# Reading a two-helix minibinder against kinesin light chain

The target is kinesin light chain from Rotaria sp. Silwood1, possibly just one domain of it.

Target sequence: MSDILHREEKYNEVIDIHRQAVAMEKKRYSVDYMIIAYIFSTMGHIYSEQGKYESALEFQQQSLAILKQHLFSGHPDLNCLLNNIHYLLCRLEQLNDAIDYHRRALAMHEKYYPSYQASVAHI

Starting minibinder: DEERKAYLASFPRFFKRLQKALEEKIKSSDDDEDVKIYRSLLISLMIFAPLFIEAEKEREKKQ

Backbone model:
Amino acid sequence: MSDILHREEKYNEVIDIHRQAVAMEKKRYSVDYMIIAYIFSTMGHIYSEQGKYESALEFQQQSLAILKQHLFSGHPDLNCLLNNIHYLLCRLEQLNDAIDYHRRALAMHEKYYPSYQASVAHI
Amino acid sequence: DEERKAYLASFPRFFKRLQKALEEKIKSSDDDEDVKIYRSLLISLMIFAPLFIEAEKEREKKQ
Repeated sequence: MSDILHREEKYNEVIDIHRQAVAMEKKRYSVDYMIIAYIFSTMGHIYSEQGKYESALEFQQQSLAILKQHLFSGHPDLNCLLNNIHYLLCRLEQLNDAIDYHRRALAMHEKYYPSYQASVAHI
Repeated sequence: DEERKAYLASFPRFFKRLQKALEEKIKSSDDDEDVKIYRSLLISLMIFAPLFIEAEKEREKKQ
């Protein structure tokens, strides 16, 4: 329990410093969009370690949008981000499918066995 | 799972690019306050990266 809380506190501290760096960079006269893209990609990984796949996807997409404007088509970093986005979309789709399956199973179970919904969630 | 492994392997790739970009910003910046923020981010990444890498190694041992 306490190890999980320490890890979460460290992840949140790292995310906060990343946000400060992005805010500082955006105020500069000549914005370095490459460093912002790398910050966004790293934040995406931190969020996915926290299980926050929607937030992770948003940051990977923002990183891709910037790098596409600065790197040639087919660049390995672009391909890497596309694979990252594909993985996160699959994770989110699997979660949505599992929730939808659970809702359908629960509705069917409630129709025939109204007092027993907890065990359906574990199958 | 090869998709999950590829996703996790991309972190060292982008961490190294960010680390290099921060080091260049620290060397080239004339603004002491900007340098403090860049250093803080670099320090936080140095703390985070070993935690991420160690967690990945433990998951690979279990496979």

Every structure here is a computed model, and every verdict on binding is read from those models and how their interfaces score, not from a laboratory measurement.

## Near the start of helix 1

Step 1. Should I expect Y7→K + F11→S, two edits to the starting design, to boost binding?

Result: No, a decline is predicted. In the starting design, Y7 lies against the target's H45, S48, N84, Y87 and L88 and hydrogen-bonds to S48. K7 keeps only a faint touch on the target's E49, and S11 just grazes H45, where F11 had packed. The likely reason is that two aromatic side chains give way to ones that cover far less of the surface. The starting design remains the best so far.

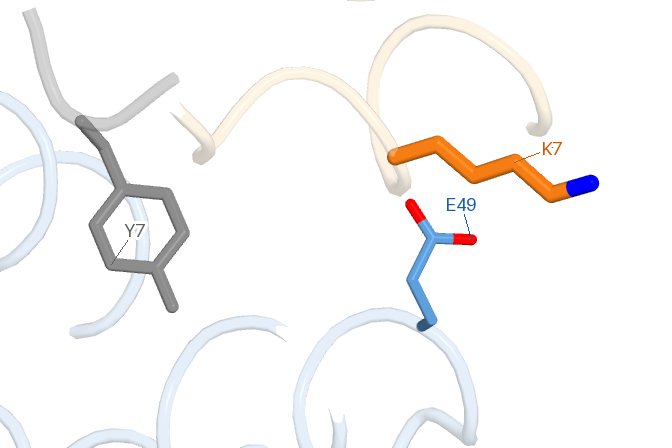
Y7→K with the old binder laid onto the new pose: old side chain gray, new one orange, the target's E49 blue. In every panel, a dashed line is a polar contact in that particular model; the text follows the consensus of the predictions, so the two can differ.

Step 2. Answer with up, down or flat: how does Y7→Q + L18→V, again on the starting design, affect binding?

Result: Down, and by a large predicted margin. Q7 keeps its packing on the target's Y87 but loses H45, S48, N84 and L88, along with the hydrogen bond to S48. Further along the helix, V18 holds only Y38, where L18 had also reached I35, I39 and T42. Both new side chains are smaller, which probably leaves greasy surface uncovered, though the pair can't say which loss matters more. The starting design stands.

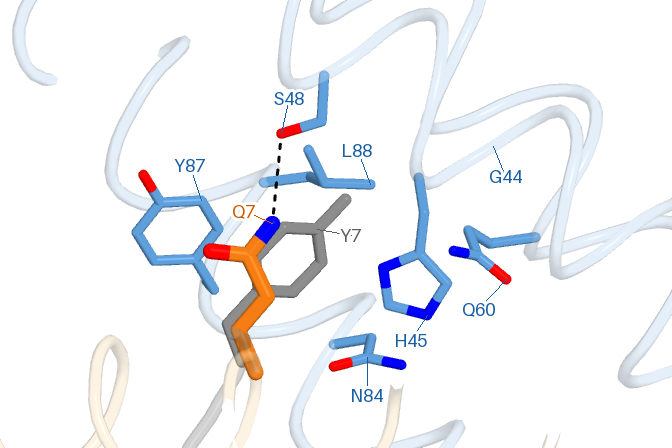
Y7→Q beside the target's G44, H45, S48, Q60, N84, Y87 and L88.

Step 3. What is the binding consequence of E3→L + Y7→M in the starting design?

Result: Unaltered binding, as far as the prediction can tell. M7 gives up the hydrogen bond to the target's S48 but still packs on H45, N84, Y87 and L88, and its backbone now hydrogen-bonds to H45. One turn earlier, L3 packs on H86 and Y87, which E3 only brushed. Methionine is long and greasy, so it can plausibly stand in for much of the tyrosine's coverage. With no gain, neither edit is carried forward.

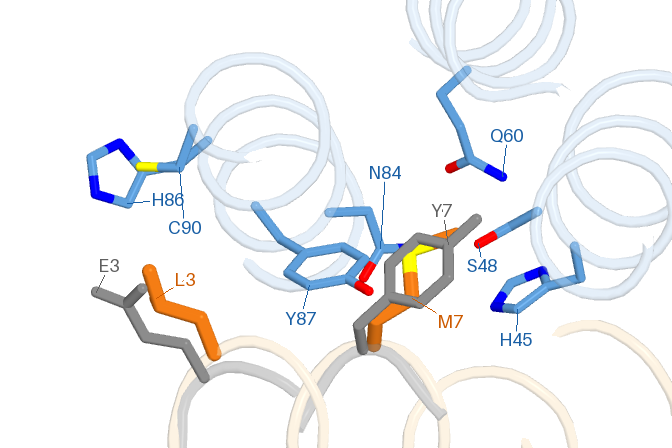
E3→L and Y7→M beside the target's H45, S48, Q60, N84, H86, Y87 and C90.

## From the middle of helix 1 into helix 2

Step 4. Verdict on L18→F + I43→K, also made in the starting design?

Result: Neutral, by prediction. F18 still packs on the target's Y38 and I39 but lets go of I35 and T42. Position 43, on helix 2, has no steady target contact with either residue. Y7 also loses its contacts with S48 and L88, while E3 and R4 pick up new ones around Y87. These shifts may roughly cancel. The starting design is kept.

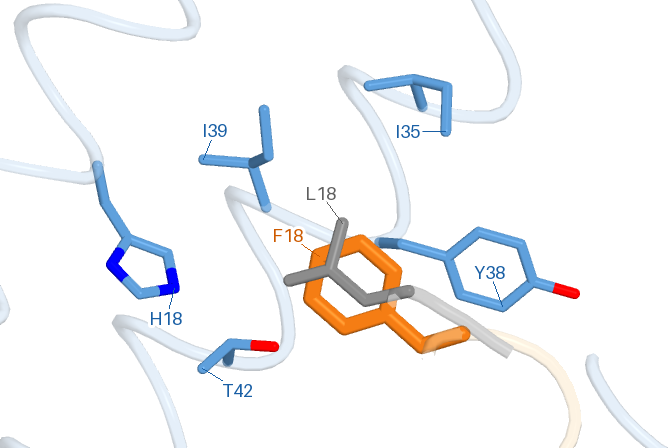
L18→F beside the target's H18, I35, Y38, I39 and T42.

Step 5. Is K25→R + F48→V an upgrade on the starting design?

Result: Yes, a predicted upgrade. K25 sits near the end of helix 1, with salt bridges to the target's E25 and D32. R25 keeps the one to E25, gives up D32, packs on R28 and I35, and hydrogen-bonds to the backbone of S30. On helix 2, V48 still packs on Y11 and V14 but loses I46. Arginine's larger charged group may explain the extra contacts at 25, but the two edits were only tried together. Both are carried forward, so this is now the best design so far.

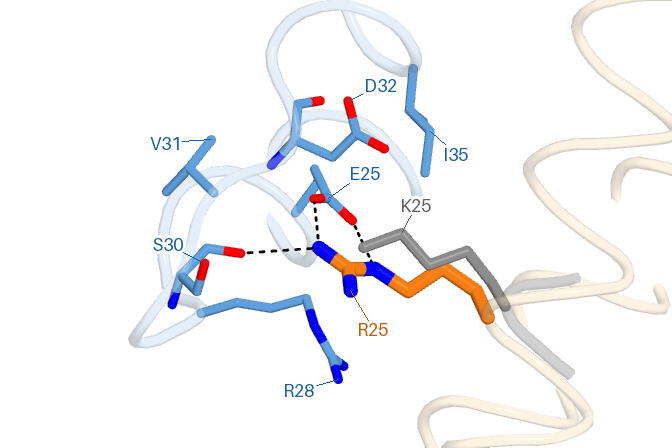
K25→R beside the target's E25, R28, S30, V31, D32 and I35.

Step 6. Can F14→A + R17→I be regarded as beneficial for engagement of the target?

Result: No, it is predicted to be strongly detrimental. F14 packs on the target's Y38, S41, D77, C80 and L81, whereas A14 only grazes S41 and T42. I17 keeps R17's packing on Y38 but loses both the packing and the salt bridge with D77. Isoleucine has no charge to offer an aspartate, a probable part of the cost. The step alone can't divide the blame, and neither edit is kept.

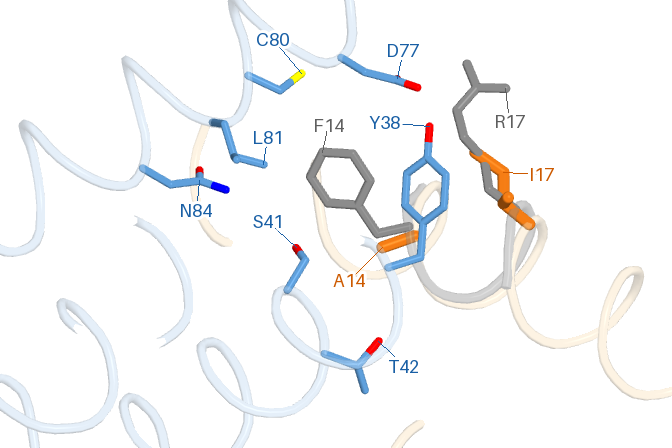
F14→A and R17→I beside the target's Y38, S41, T42, D77, C80, L81 and N84.

Step 7. Should I expect R25→K + E58→R to boost binding?

Result: No, expect a decline. K25 regains the salt bridge to the target's D32 and keeps the one to E25, but loses the hydrogen bond to the backbone of S30 and the packing on R28. Near the end of helix 2, E58 forms a salt bridge with the target's R7. R58 instead puts positive beside positive, a likely penalty. The best design so far keeps R25 and E58.

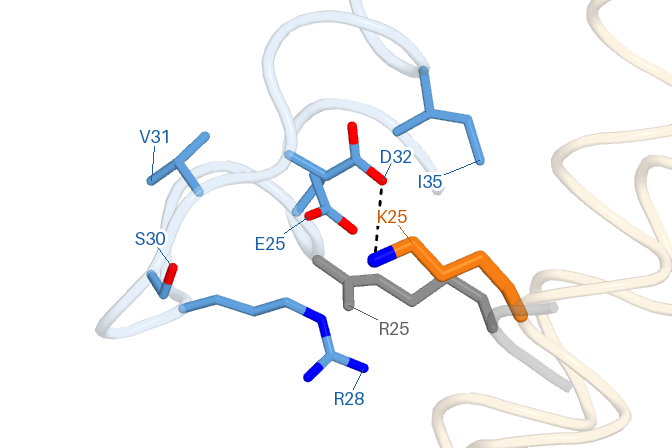
R25→K beside the target's E25, R28, S30, V31, D32 and I35.

Step 8. Answer with up, down or flat: how does L22→K + F52→Y affect binding?

Result: Down, with a large predicted drop. Beforehand, L22 on helix 1 lightly touches the target's I35, and F52 on helix 2 packs on Y11, H45, I46 and E49. The model of the edited binder isn't reliable enough to read new contacts from, so the cause stays open. Both edits are dropped.

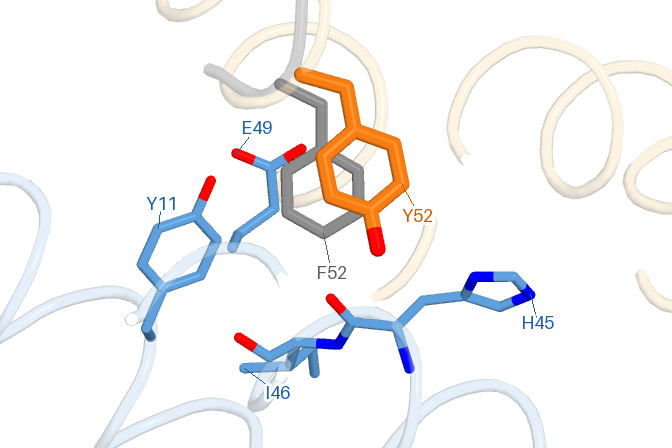
F52→Y beside the target's Y11, H45, I46 and E49.

## The H86 and Y87 end, and the face of helix 1

Step 9. What is the binding consequence of E3→R + I47→K?

Result: Reduced binding is predicted. R3 actually makes more of the target's H86 and Y87 than E3 did, packing on both. On helix 2, K47 loses I47's slight touch on the target's K10, and nearby F52 loses its packing on Y11. The extra contact at position 3 evidently doesn't rescue the pair, and the contacts don't settle why. The best design so far is unchanged.

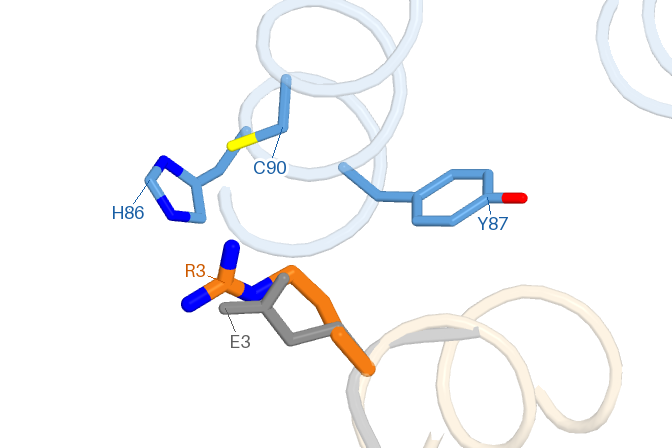
E3→R beside the target's H86, Y87 and C90.

Step 10. Verdict on Y7→H + F11→H?

Result: Detrimental, according to the prediction. H7 hydrogen-bonds to the target's S48 and N84 and packs on N84 and Y87, but gives up H45 and L88. H11 gains a hydrogen bond to H45 and packing on E49, while losing T42. Histidine is smaller and more polar than either original residue, so the added hydrogen bonds may not repay the lost greasy contact. Y7 and F11 stay.

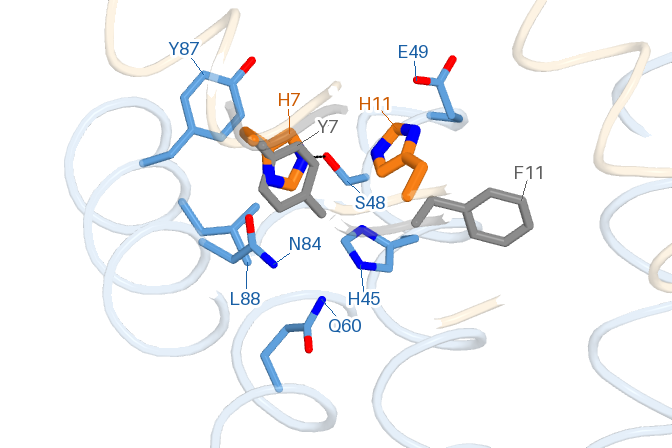
Y7→H and F11→H beside the target's H45, S48, E49, Q60, N84, Y87 and L88.

Step 11. Is Y7→N + R25→Y an upgrade?

Result: No, a steep downgrade is predicted. N7 holds only the target's Y87 out of everything Y7 reached. Y25 packs on R28 and hydrogen-bonds to it, but loses I35, the backbone of S30 and the salt bridge with E25. Asparagine is short and tyrosine carries no positive charge, so each position probably loses what suited it. The best design so far keeps both original residues.

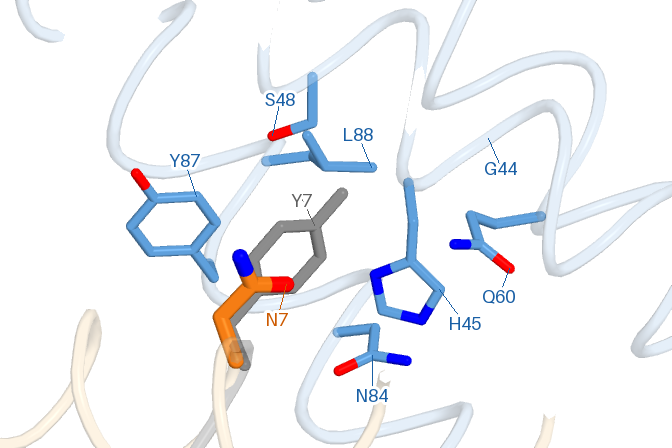
Y7→N beside the target's G44, H45, S48, Q60, N84, Y87 and L88.

Step 12. Can F11→Y + L18→W be regarded as beneficial for engagement of the target?

Result: No, it is predicted to be highly detrimental. The direct contacts hardly foretell this: Y11 keeps H45 but loses T42, and W18 keeps Y38 and I39 while adding I35. Meanwhile Y7 loses its contacts with S48 and L88. Those same losses accompanied a flat result in step 4, so they are not a sufficient explanation. Neither edit is adopted.

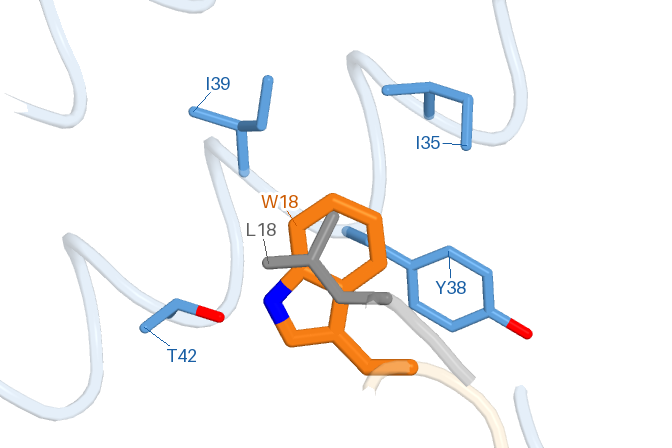
L18→W beside the target's I35, Y38, I39 and T42.

## The I35 patch, the V14 patch and the D77 corner

Step 13. Should I expect A21→L + S44→A to boost binding?

Result: Yes, a boost is predicted. A21, on helix 1, packs on the target's I35 alone. L21 adds M34 and Y38, and its neighbors L18 and L22 now pack on I35 too. On helix 2, A44 keeps S44's packing on V14. A larger greasy side chain among greasy neighbors is the likeliest source of gain, although S44→A came along with it. Both edits join K25→R and F48→V in the new best design so far.

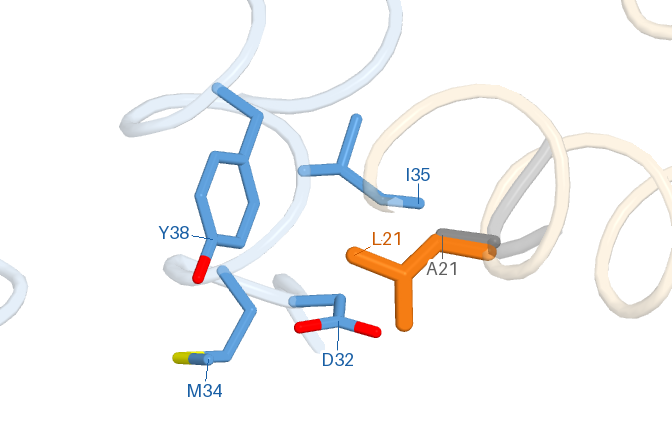
A21→L beside the target's D32, M34, I35 and Y38.

Step 14. Answer with up, down or flat: how does F14→A + I37→M affect binding?

Result: Flat, by prediction. A14 is left with light touches on the target's Y38, S41 and T42, having lost H45, D77, C80 and L81. M37, on helix 2, packs on Q20, A21 and M24 exactly as I37 did. So much lost contact at 14 would suggest a drop, and the contacts don't explain its absence. The best design so far keeps F14 and I37.

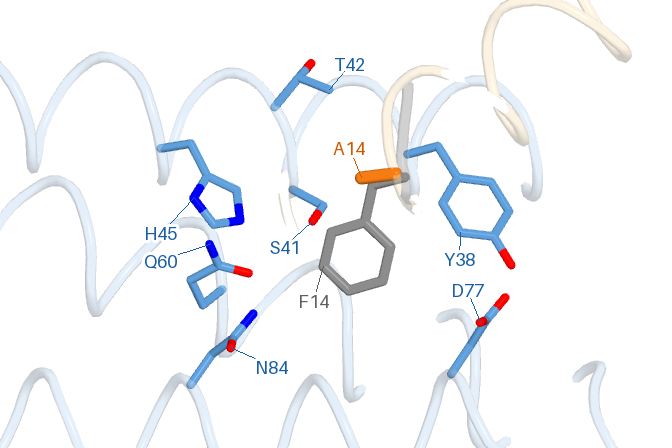
F14→A beside the target's Y38, S41, T42, H45, Q60, D77 and N84.

Step 15. What is the binding consequence of E3→A + E23→K?

Result: Reduced binding is expected. A3 retains a light touch on the target's Y87 and loses the one on H86. Position 23 has no steady target contact before or after. L22 also lets go of I35. These are small changes for a plain predicted decline, so the cause remains unclear. Both glutamates stay.

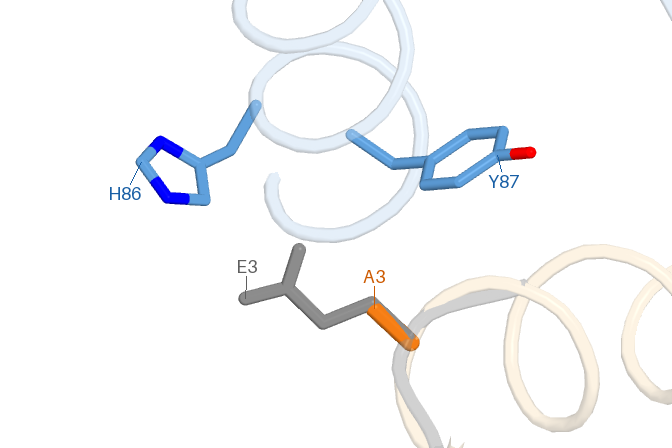
E3→A beside the target's H86 and Y87.

Step 16. Verdict on R17→I + F52→I?

Result: Detrimental, on the model's reading. I17 again keeps the target's Y38 and loses the salt bridge with D77. I52 packs on Y11 and E49 but no longer on H45 and I46. A lost charge pair and a smaller side chain are both plausible costs, and the step doesn't separate them. R17 and F52 are retained.

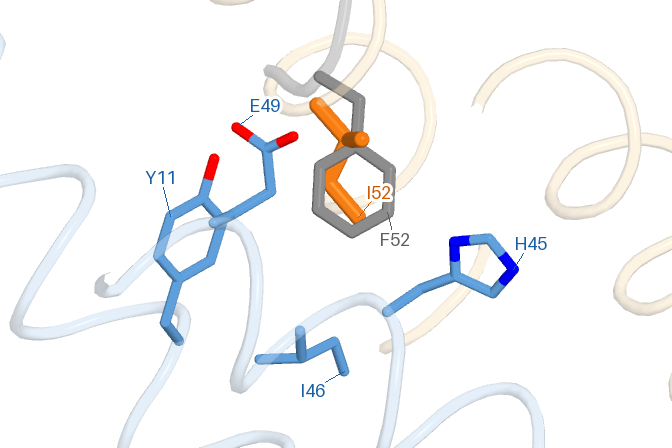
F52→I beside the target's Y11, H45, I46 and E49.

Step 17. Is F14→Y + F15→Y an upgrade?

Result: No, a downgrade is predicted. Y14 keeps most of F14's packing, losing L81, and gains hydrogen bonds to the backbone of the target's D77 and L81. Y15 loses F15's faint touch on T42, and F11's backbone loses its hydrogen bond to H45. Adding polar groups to greasy side chains may cost more than the new bonds return. Neither edit is kept.

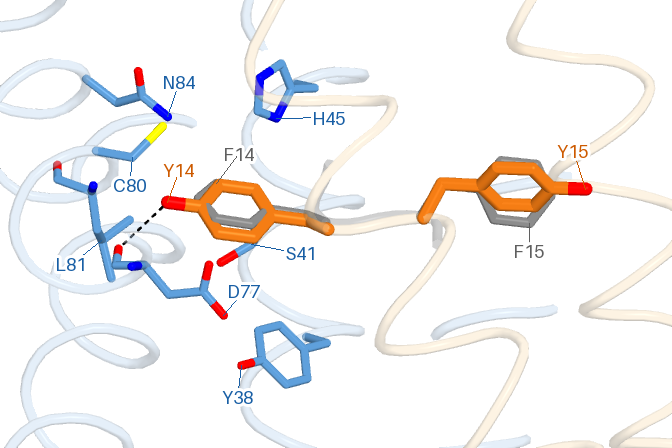
F14→Y and F15→Y beside the target's Y38, S41, H45, D77, C80, L81 and N84.

## The design that stands

The overall best is the starting design plus K25→R, F48→V, A21→L and S44→A, predicted to bind far better than the start.

Final design: DEERKAYLASFPRFFKRLQKLLEERIKSSDDDEDVKIYRSLLIALMIVAPLFIEAEKEREKKQ

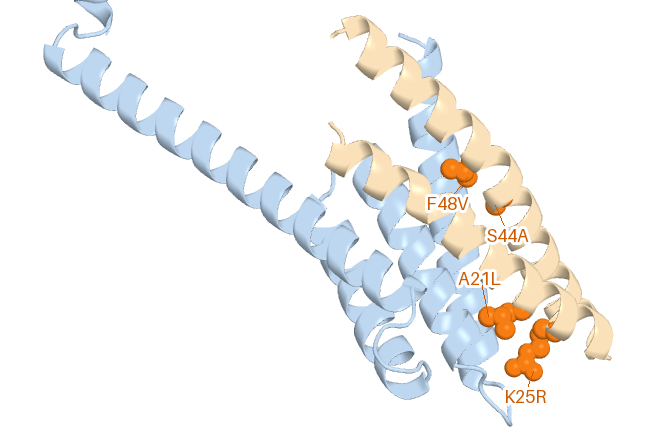
The whole final complex, target pale blue and binder pale orange, with the side chains that differ from the start as orange spheres.

## What this target wants from a binder

The predictions favor a large, mostly greasy residue at position 7, facing the target's H45, N84, Y87 and L88. Tyrosine serves well and methionine comes out level, while lysine, glutamine, histidine and asparagine all appear in pairs that fall. Hydrogen bonds alone don't seem to make up for lost coverage there.

Position 17 favors arginine, facing D77. Both pairs containing isoleucine decline. Position 25 favors arginine too, near E25 and the backbone of S30, although no step isolates it. At the far end of helix 2, a negative residue at 58 suits the target's R7.

Around I35 and Y38, leucine at 21 is the best-supported way to fill space. Bigger isn't always better, though: at 18, phenylalanine is level, while valine and tryptophan both sit in pairs that drop sharply. On helix 2, small residues at 44 and 48 keep V14 covered, and phenylalanine at 52 outlasts both replacements tried.

Position 14 calls for caution. Alanine falls sharply alongside R17→I yet holds level alongside I37→M, so its many contacts may matter less than they appear to. Position 3 is similarly unsettled, with leucine level and arginine and alanine in declining pairs.

What to avoid, on these predictions, is trading broad greasy contact for small or polar side chains, stripping the charge that faces D77, or placing positive charge beside R7. Since every step changed two residues, these remain leanings rather than proofs.